Client: The target is the alkaline phosphatase synthesis transcriptional regulatory protein PhoP from Nitrososphaeria, or possibly one domain of it.

Target sequence: MSLKDANPSSSSSHSIVIVDDEMELASLFKTFLTNVGYDAISFSDPLLALEYFKETPDNHSILITDMRMPGICGIELARKIREENDKIKIFLMTAFDIVDLKNHPDYNAAKIDRLLQKPVRFSELREMINNELKN

Starting nanobody: EVQLVESGGGLVQPGRSLTLSCAASGFTSSNVVMTWYRQAPGKQRELVAFINSVSIKYADSVKGRFTISRDNAKNSIYLQMNSLRPEDTALYYCAAATFADADVLEPARYWGQGTQVTVSS

A model of the two together, with the target as the first chain:
């Protein structure tokens, strides 16, 4: 009896891409998700993540990005990735007030699917990931 | 209680080698990321070397001379330092990051006391 898939389906990539400029945190998130059975990749440089998405625009189901990063922030990264992939689900991790996020000039174009208020519960994150990967 | 214990520092002549060790204990999770930092007198603490399951990163000043490795079974990292130079003189710190609670993705960071490396004639 096959389980309902948290596994990648045989018909698509289910890679989760994690972007967090703090290398240790990016690694913690990647390793944590990998240990519970997800296929995750992490970047500590959002510009390298953007290059990766440009090279592999259809290989990924979920982007999880931190809001505050040097260079380009999570909302700006999301907007740029939307130029390459309008179907990816984008989760934004933030300590910011939601009102302040919606005032960001790129917010509407970024089409953020989930806001993850820090501190993030893993049970909630796992449920959100599983819901998106079902489809 | 979380503890990080560095060892292997000392006084060495330029061009020689040292191996630093850092052992972690007291963690309740196997998801622990460990990093080497250093701080020379009057300077800011800087990253020296980072290792995770997919990548290794080095400060430009040590690339090609230093090698980081990890023993996951012992929760330890090592720093092999070759071709040491006087500018490598610093207090070397081991740092660890983990999620303090398995259900809450809130990172906690811990620091060791440091081990002194002095490169001098």
């Amino acid at each position: 009896m096959s389980l309902k898939d948290a596994n990648p389906s045989s018909s698509s990539s289910h890679s989760i891409v994690i972007v967090d400029d703090e290398m240790e945190l990016a690694s913690l998130f990647k390793t944590f998700l990998t240990n519970v059975g997800y296929d995750a990749i992490s970047f500590s440089d959002p510009l390298l993540a953007l290059e990766y998405f440009k090279e592999t625009p259809d290989n990924h189901s979920i982007l999880i990005t931190d809001m505050r990063m040097p260079g380009i922030c999570g909302i700006e990264l999301a907007r740029k990735i939307r130029e390459e992939n309008d179907k990816i689900k984008i989760f934004l991790m933030t300590a910011f007030d939601i009102v302040d996020l919606k005032n960001h000039p790129d917010y509407n174009a970024a089409k953020i699917d989930r806001l993850l208020q820090k501190p993030v519960r893993f049970s909630e994150l796992r449920e959100m990931i599983n819901n998106e990967l079902k489809n | 209680e979380v503890q990080l214990v560095e060892s292997g520092g000392g006084l060495v002549q330029p061009g020689r080698s040292l191996t630093l060790s850092c052992a972690a204990s007291g963690f309740t999770s196997s998801n622990v990321v460990m990093t080497w930092y250093r701080q020379a007198p009057g300077k800011q603490r800087e990253l020296v070397a980072f290792i995770n399951s997919v990548s290794i990163k080095y400060a430009d000043s040590v690339k090609g001379r230093f090698t980081i490795s990890r023993d996951n079974a012992k929760n330890s990292i090592y720093l092999q330092m070759n071709s040491l130079r006087p500018e490598d003189t610093a207090l070397y710190y081991c740092a660890a990051a983990t999620f303090a609670d398995a259900d809450v993705l809130e990172p906690a960071r811990y620091w060791g006391q440091g081990t002194q490396v002095t490169v001098s004639s």

How does this binder sit?

Consultant: The structures are computed, and each effect comes from comparing predicted interfaces, with nothing measured. The binder covers the target's helical stretch from Met23 to Phe32, while its CDR3 also runs along the target loop around Pro119 and Val120. Binder Thr35, Tyr37 and Arg109 converge on target Glu24, and binder Phe99 and Leu105 meet a hydrophobic patch around target Phe29 and Phe32.

Client: The first step is p.Ser53Ile in CDR2, where the serine just grazes target Lys30 and Thr31. Is the variant predicted to bind better or worse than the start?

Consultant: Neither; about the same, so the start remains the running best. Isoleucine only brushes target Thr31 and Asn35, and binder Arg109 adds a salt bridge to target Glu22. Position 53 seems too peripheral for the extra bulk to matter.

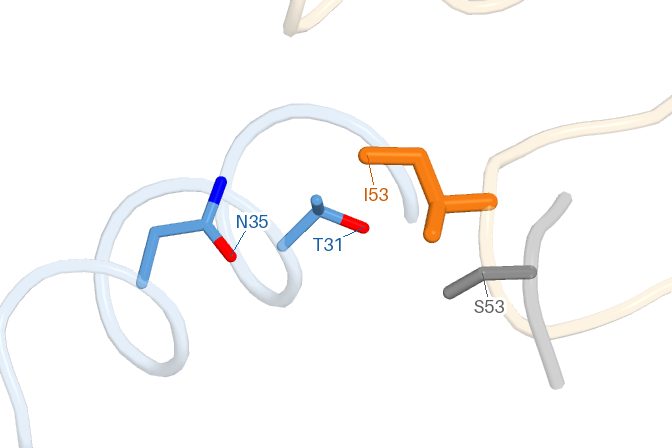
The p.Ser53Ile site with the old binder laid onto the new pose, showing the old side chain in gray, the new in orange, and target Thr31 and Asn35 in blue. These views use one predicted model apiece and draw its polar contacts as dashes; some don't hold up in repeat predictions, and the text doesn't count them.

Client: In CDR1, Val33 rests against target Glu24, Ser27 and Leu28. Keep or toss p.Val33Gln?

Consultant: Toss; predicted binding worsens. Glutamine hydrogen-bonds to target Ser27 but gives up the valine's packing, and binder Asn31 loses its bond to the target backbone. A compact nonpolar side chain probably fits better this close to the helix.

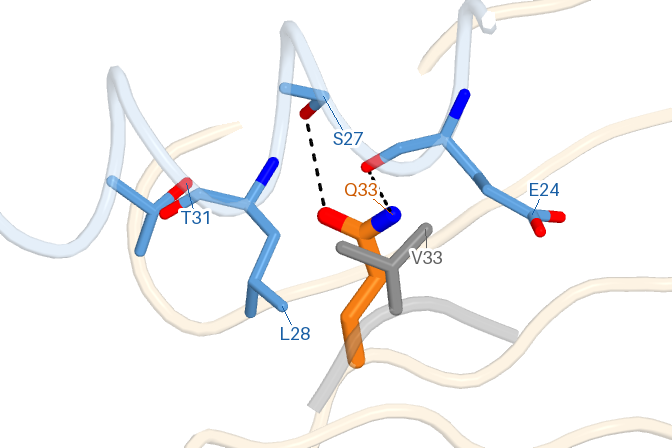
Mutation p.Val33Gln beside target Glu24, Ser27, Leu28 and Thr31.

Client: Arg109 in CDR3 forms a salt bridge with target Glu24. True or false: p.Arg109Val would cost some binding.

Consultant: True, binding is predicted to fall. Valine finds no lasting partner, and binder Glu106 comes away from target Pro119. Removing a positive charge beside an acidic patch is the likely cause.

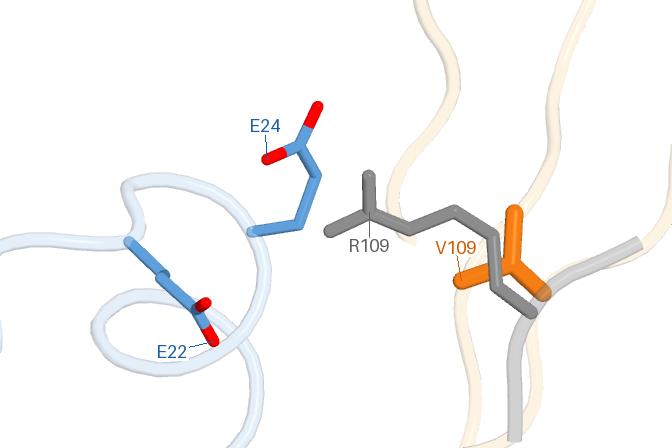
Mutation p.Arg109Val with target Glu22 and Glu24.

Client: Asn31 in CDR1 hydrogen-bonds to the backbone of target Leu28 and leans on target Thr31. Does p.Asn31Met leave binding unchanged?

Consultant: No, expected binding drops sharply. The variant has no reliable placement, so its contacts cannot be read. Methionine is longer and lacks the amide, which suggests that this spot suits a short polar residue.

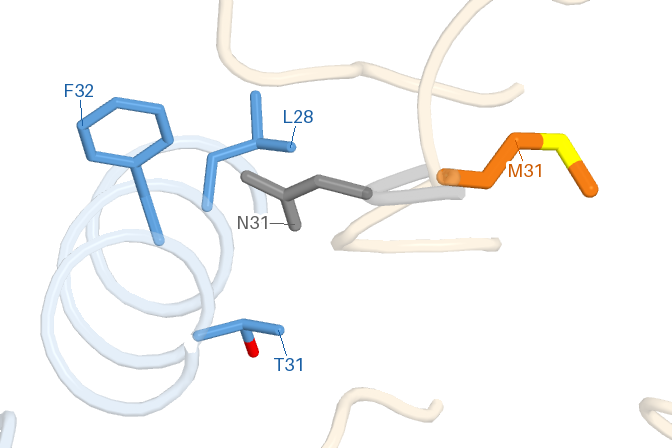
The p.Asn31Met variant laid onto the earlier pose, near target Leu28, Thr31 and Phe32.

Client: Pro107 in CDR3 lies against target Leu25. Would p.Pro107Ile bind better or worse than the running best?

Consultant: Far worse, by prediction, and no dependable binding arrangement emerges. Isoleucine is also hydrophobic, so the missing ingredient may be the proline ring's restraint on the loop backbone.

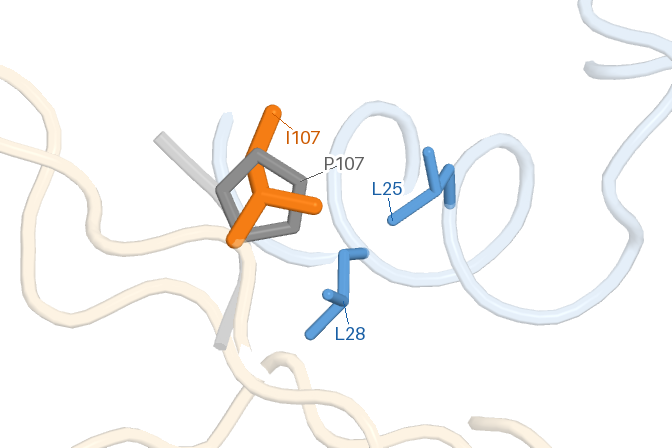
The p.Pro107Ile variant overlaid on the earlier pose, with target Leu25 and Leu28.

Client: Thr98 in CDR3 makes only glancing contact with target Leu28. For binding, is p.Thr98Asn one to keep or toss?

Consultant: Toss; computed binding is much weaker, and the binder's position becomes uncertain. So faint a contact does not explain that. Threonine's branched side chain may help shape CDR3.

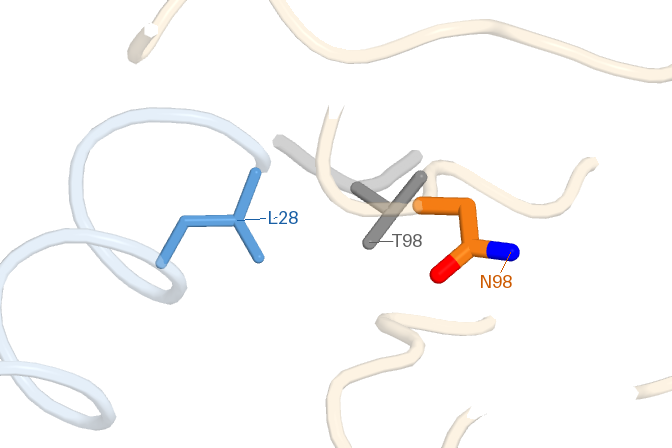
Mutation p.Thr98Asn next to target Leu28.

Client: Leu105 in CDR3 nestles among target Phe29, Phe32, Val120 and Phe122, and shares a backbone hydrogen bond with that valine. True or false: p.Leu105Gly would cost binding.

Consultant: True, and the predicted loss is large, with no trustworthy pose left. Glycine removes a side chain that spans the target's helix and loop. Its flexibility probably also makes the backbone pairing harder to hold.

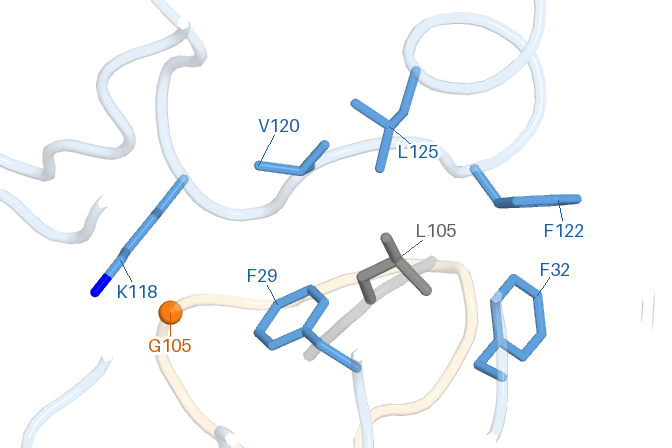
The p.Leu105Gly variant laid onto the earlier pose, among target Phe29, Phe32, Val120 and Phe122.

Client: Phe50 in CDR2 covers target Met23, Glu24 and Ser27. Does p.Phe50Ile leave binding unchanged?

Consultant: Yes, it is essentially unchanged in the prediction, so the running best keeps phenylalanine. Isoleucine retains only the packing against target Glu24, and binder Asn31 loses its contacts. A smaller hydrophobic residue apparently suffices, and those Asn31 contacts are evidently not always essential.

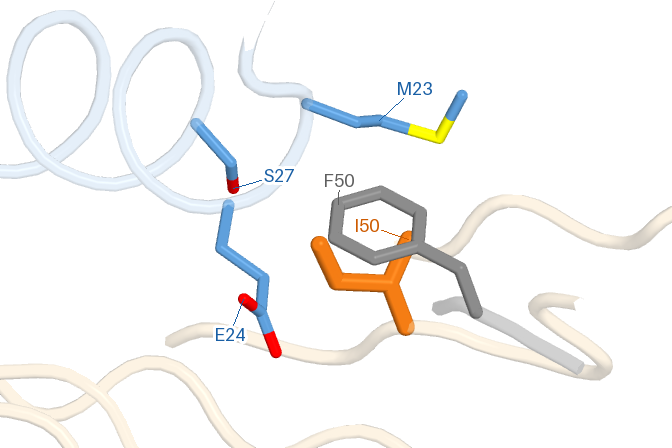
Mutation p.Phe50Ile facing target Met23, Glu24 and Ser27.

Client: Back to binder Arg109 and its salt bridge to target Glu24. Would p.Arg109Lys bind better or worse than the running best?

Consultant: Neither; modelled binding is about the same, and arginine stays. The binder adopts a different pose, in which lysine has no consistent target contact. Positive charge may help even without a fixed bridge, though the changed pose makes that uncertain.

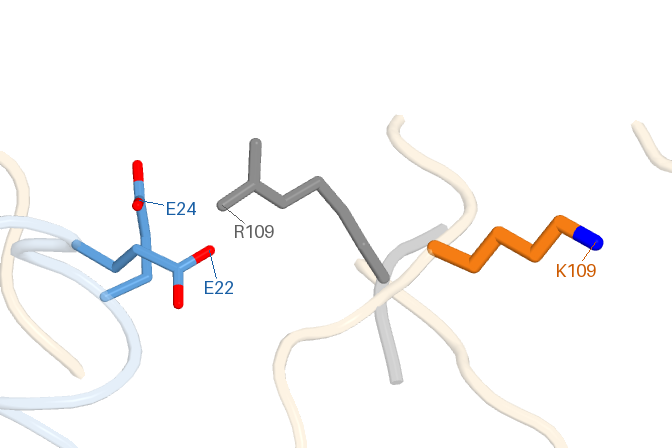
Mutation p.Arg109Lys near target Glu22 and Glu24.

Client: And p.Arg109Leu, replacing that same partner of target Glu24: keep or toss?

Consultant: Toss; binding is expected to weaken. Leucine does not settle against the target, and binder Asn31 loses its contacts, although binder Ala97 now meets target Glu24. As with valine, a hydrophobic side chain seems a poor substitute for the charge.

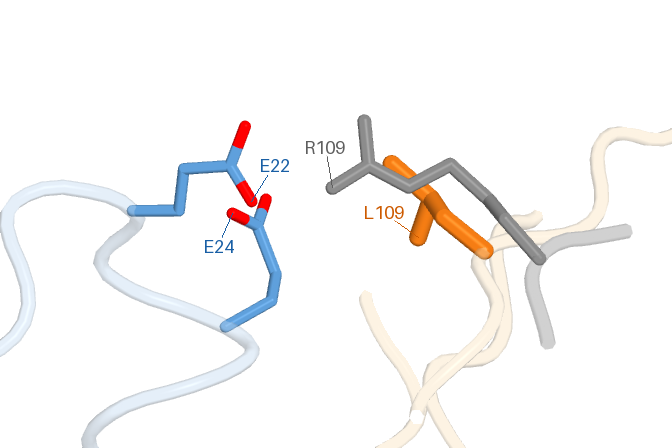
Mutation p.Arg109Leu alongside target Glu22 and Glu24.

Client: True or false: p.Phe50Glu, replacing the binder's ring over target Met23, Glu24 and Ser27, would cost binding.

Consultant: True, predicted binding declines. Glutamate hydrogen-bonds to target Ser27, but the ring's packing is gone, and binder Val33 parts from target Glu24. Since isoleucine is tolerated, the trouble is plausibly a negative charge where a nonpolar group sat beside that acidic residue.

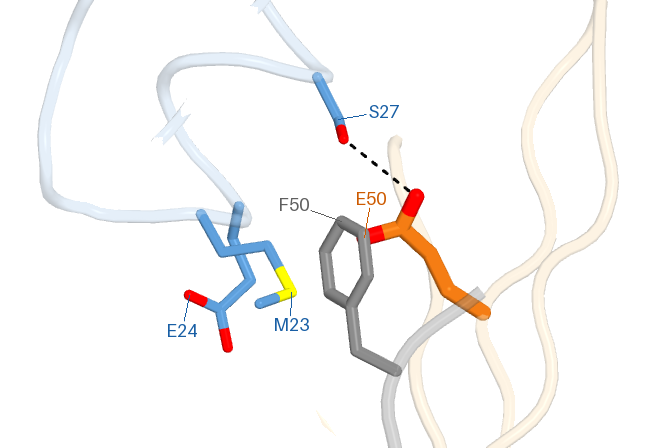
Mutation p.Phe50Glu with target Met23, Glu24 and Ser27.

Client: Phe99 in CDR3 sits against target Leu28, Phe29 and Phe32. Does p.Phe99Tyr leave binding unchanged?

Consultant: No, predicted binding goes up, and this becomes the running best. Tyrosine touches the same residues. Elsewhere, binder Arg109 gains a salt bridge to target Glu22, while binder Val33 and Leu105 lose contact with target Ser27 and Phe29, respectively. The hydroxyl has no evident target partner, so the contacts do not clearly explain the gain.

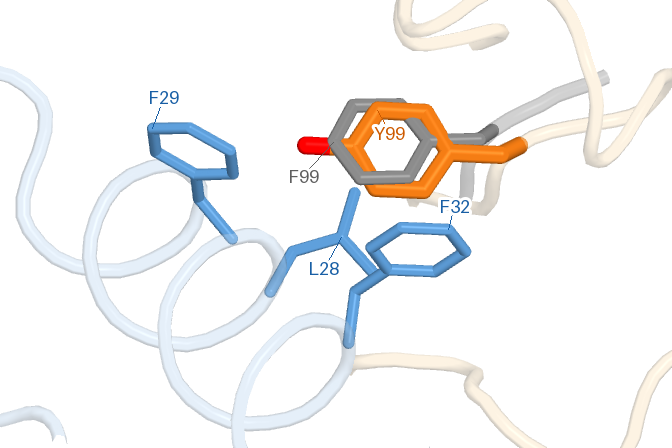
Mutation p.Phe99Tyr against target Leu28, Phe29 and Phe32.

Client: In that design, Val54 of CDR2 only skims target Thr31. Would the p.Val54Gln variant bind the target better or worse than the running best?

Consultant: Better, as modelled, so the mutation joins p.Phe99Tyr in the running best. Glutamine lies against target Thr31 and hydrogen-bonds to it and to Thr34, while binder Ser55 gains a bond to target Ser27. The longer side chain and its amide likely suit this polar side of the helix.

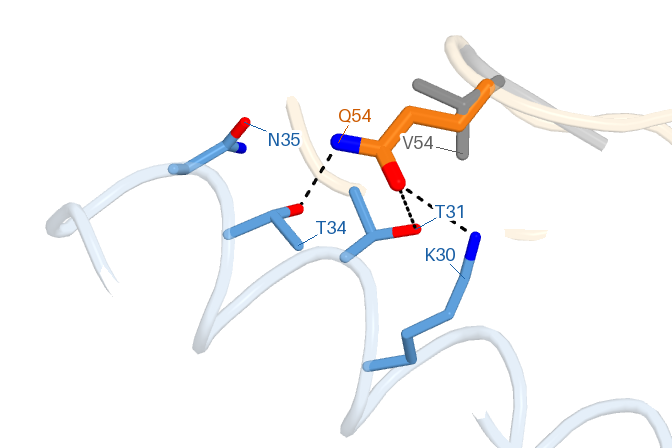
Mutation p.Val54Gln beside target Lys30, Thr31, Thr34 and Asn35.

Client: Binder Thr98 still hardly reaches target Leu28. Keep or toss p.Thr98Gly?

Consultant: Toss; predicted binding worsens greatly. Glycine makes no stable contact and the binder shifts, with framework Gln44 meeting target Met23 while binder Asn31 lets go of the helix. Together with the asparagine result, this suggests that threonine supports the loop's conformation.

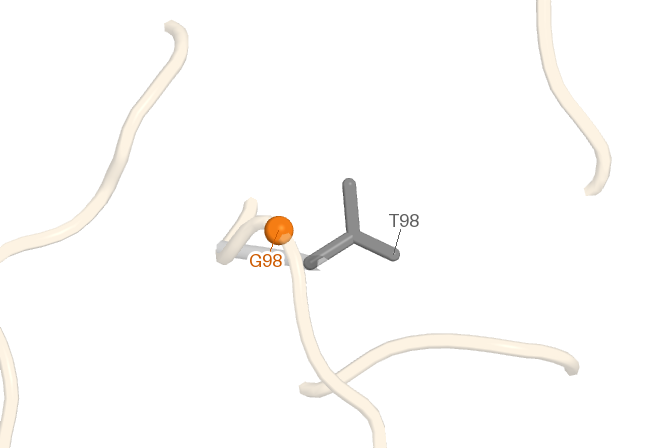
The p.Thr98Gly site, with the old binder laid onto the new pose.

Client: Its CDR3 neighbour Ala97 lightly touches target Leu25 and Leu28. True or false: p.Ala97Leu would cost binding.

Consultant: False; it gains predicted binding and is carried into the running best. Leucine presses against target Glu24, Leu25 and Leu28, and binder Thr35 and Leu47 close in on that glutamate. Filling the space left by alanine probably outweighs the losses: binder Asn52 and Ser55 no longer bond to target Ser27, and binder Tyr99 leaves target Phe29.

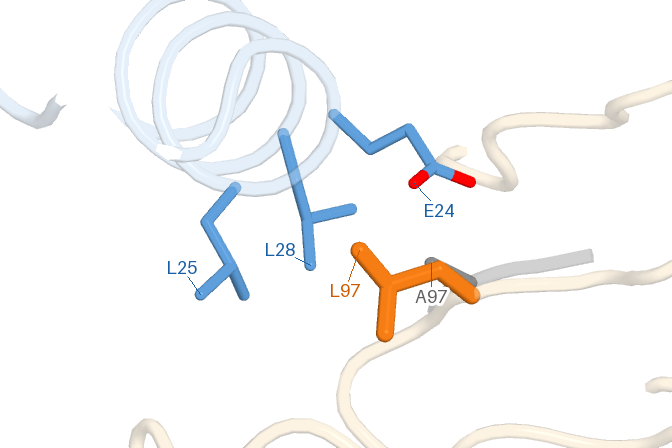
Mutation p.Ala97Leu with target Glu24, Leu25 and Leu28.

Client: Binder Arg109 still pairs with target Glu24 here. Does p.Arg109Ser leave binding unchanged?

Consultant: No, computed binding goes down steeply. Serine has no persistent target contact, and binder Thr35 also loses its hold on target Glu24. Like the valine and leucine results, this points to a need for positive charge.

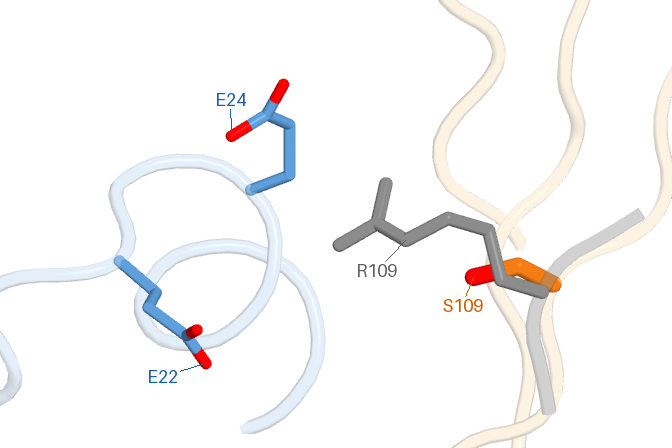
Mutation p.Arg109Ser shown with target Glu22 and Glu24.

Client: Binder Val33 now rests on target Glu24 and Leu28. Would p.Val33Lys bind better or worse than the running best?

Consultant: Far worse, according to the prediction, which cannot place the binder with any certainty. Despite the nearby glutamate, lysine is probably too long and polar for this snug site, as glutamine seems to be.

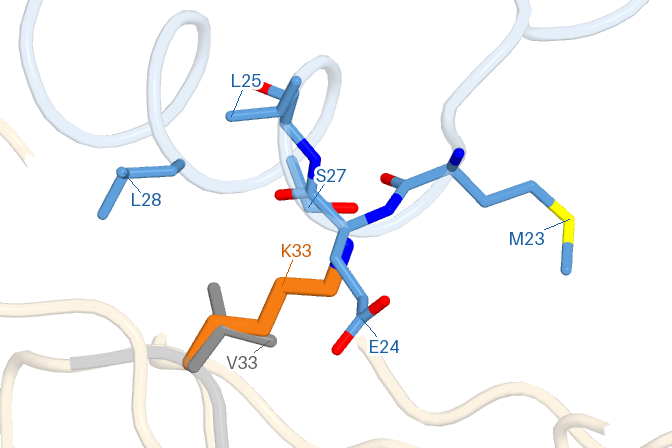
The p.Val33Lys variant laid onto the earlier pose, near target Glu24, Ser27 and Leu28.

Client: Which design ranks best overall?

Consultant: The one carrying p.Val54Gln + p.Ala97Leu + p.Phe99Tyr. It is predicted to bind far better than the start, and its interface is modelled with confidence.

Its sequence: EVQLVESGGGLVQPGRSLTLSCAASGFTSSNVVMTWYRQAPGKQRELVAFINSQSIKYADSVKGRFTISRDNAKNSIYLQMNSLRPEDTALYYCAALTYADADVLEPARYWGQGTQVTVSS

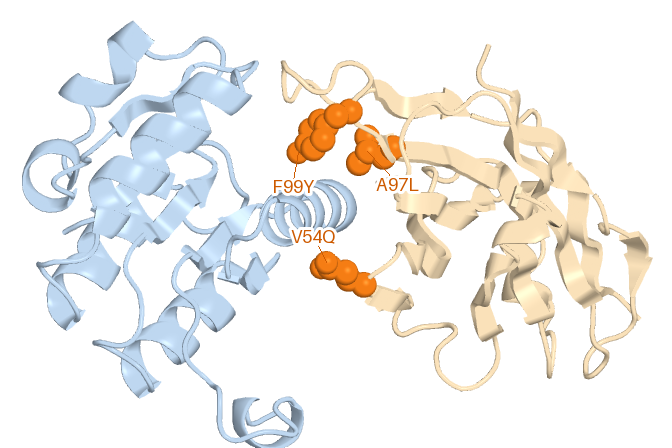
The whole final complex, with the target pale blue, the binder pale orange, and binder Gln54, Leu97 and Tyr99 as orange spheres.

Client: So what does this target want from a binder?

Consultant: The predictions favor hydrophobic cover from CDR3. Binder Leu97 and Pro107 lie on target Leu25, binder Tyr99 on target Leu28 and Phe32, and binder Leu105 among target Phe29, Phe32 and Phe122. Backbone hydrogen bonds from binder Asp103 and Leu105 to target Phe122 and Val120 secure that edge.

Around target Glu24, they favor hydrogen-bond donors at binder positions 35 and 37, a positive charge at 109, a compact nonpolar residue at 33 and a hydrophobic one at 50. Toward target Lys30, Thr31 and Thr34, they favor amides: the binder's short Asn31 and longer Gln54.

They argue against long polar side chains at binder position 33, an acid at 50, methionine at 31, neutral residues at 109 and stripping away the side chain at 105. They also favor leaving binder Thr98 and Pro107 alone, probably because the shape of CDR3 depends on them more than their modest contacts suggest.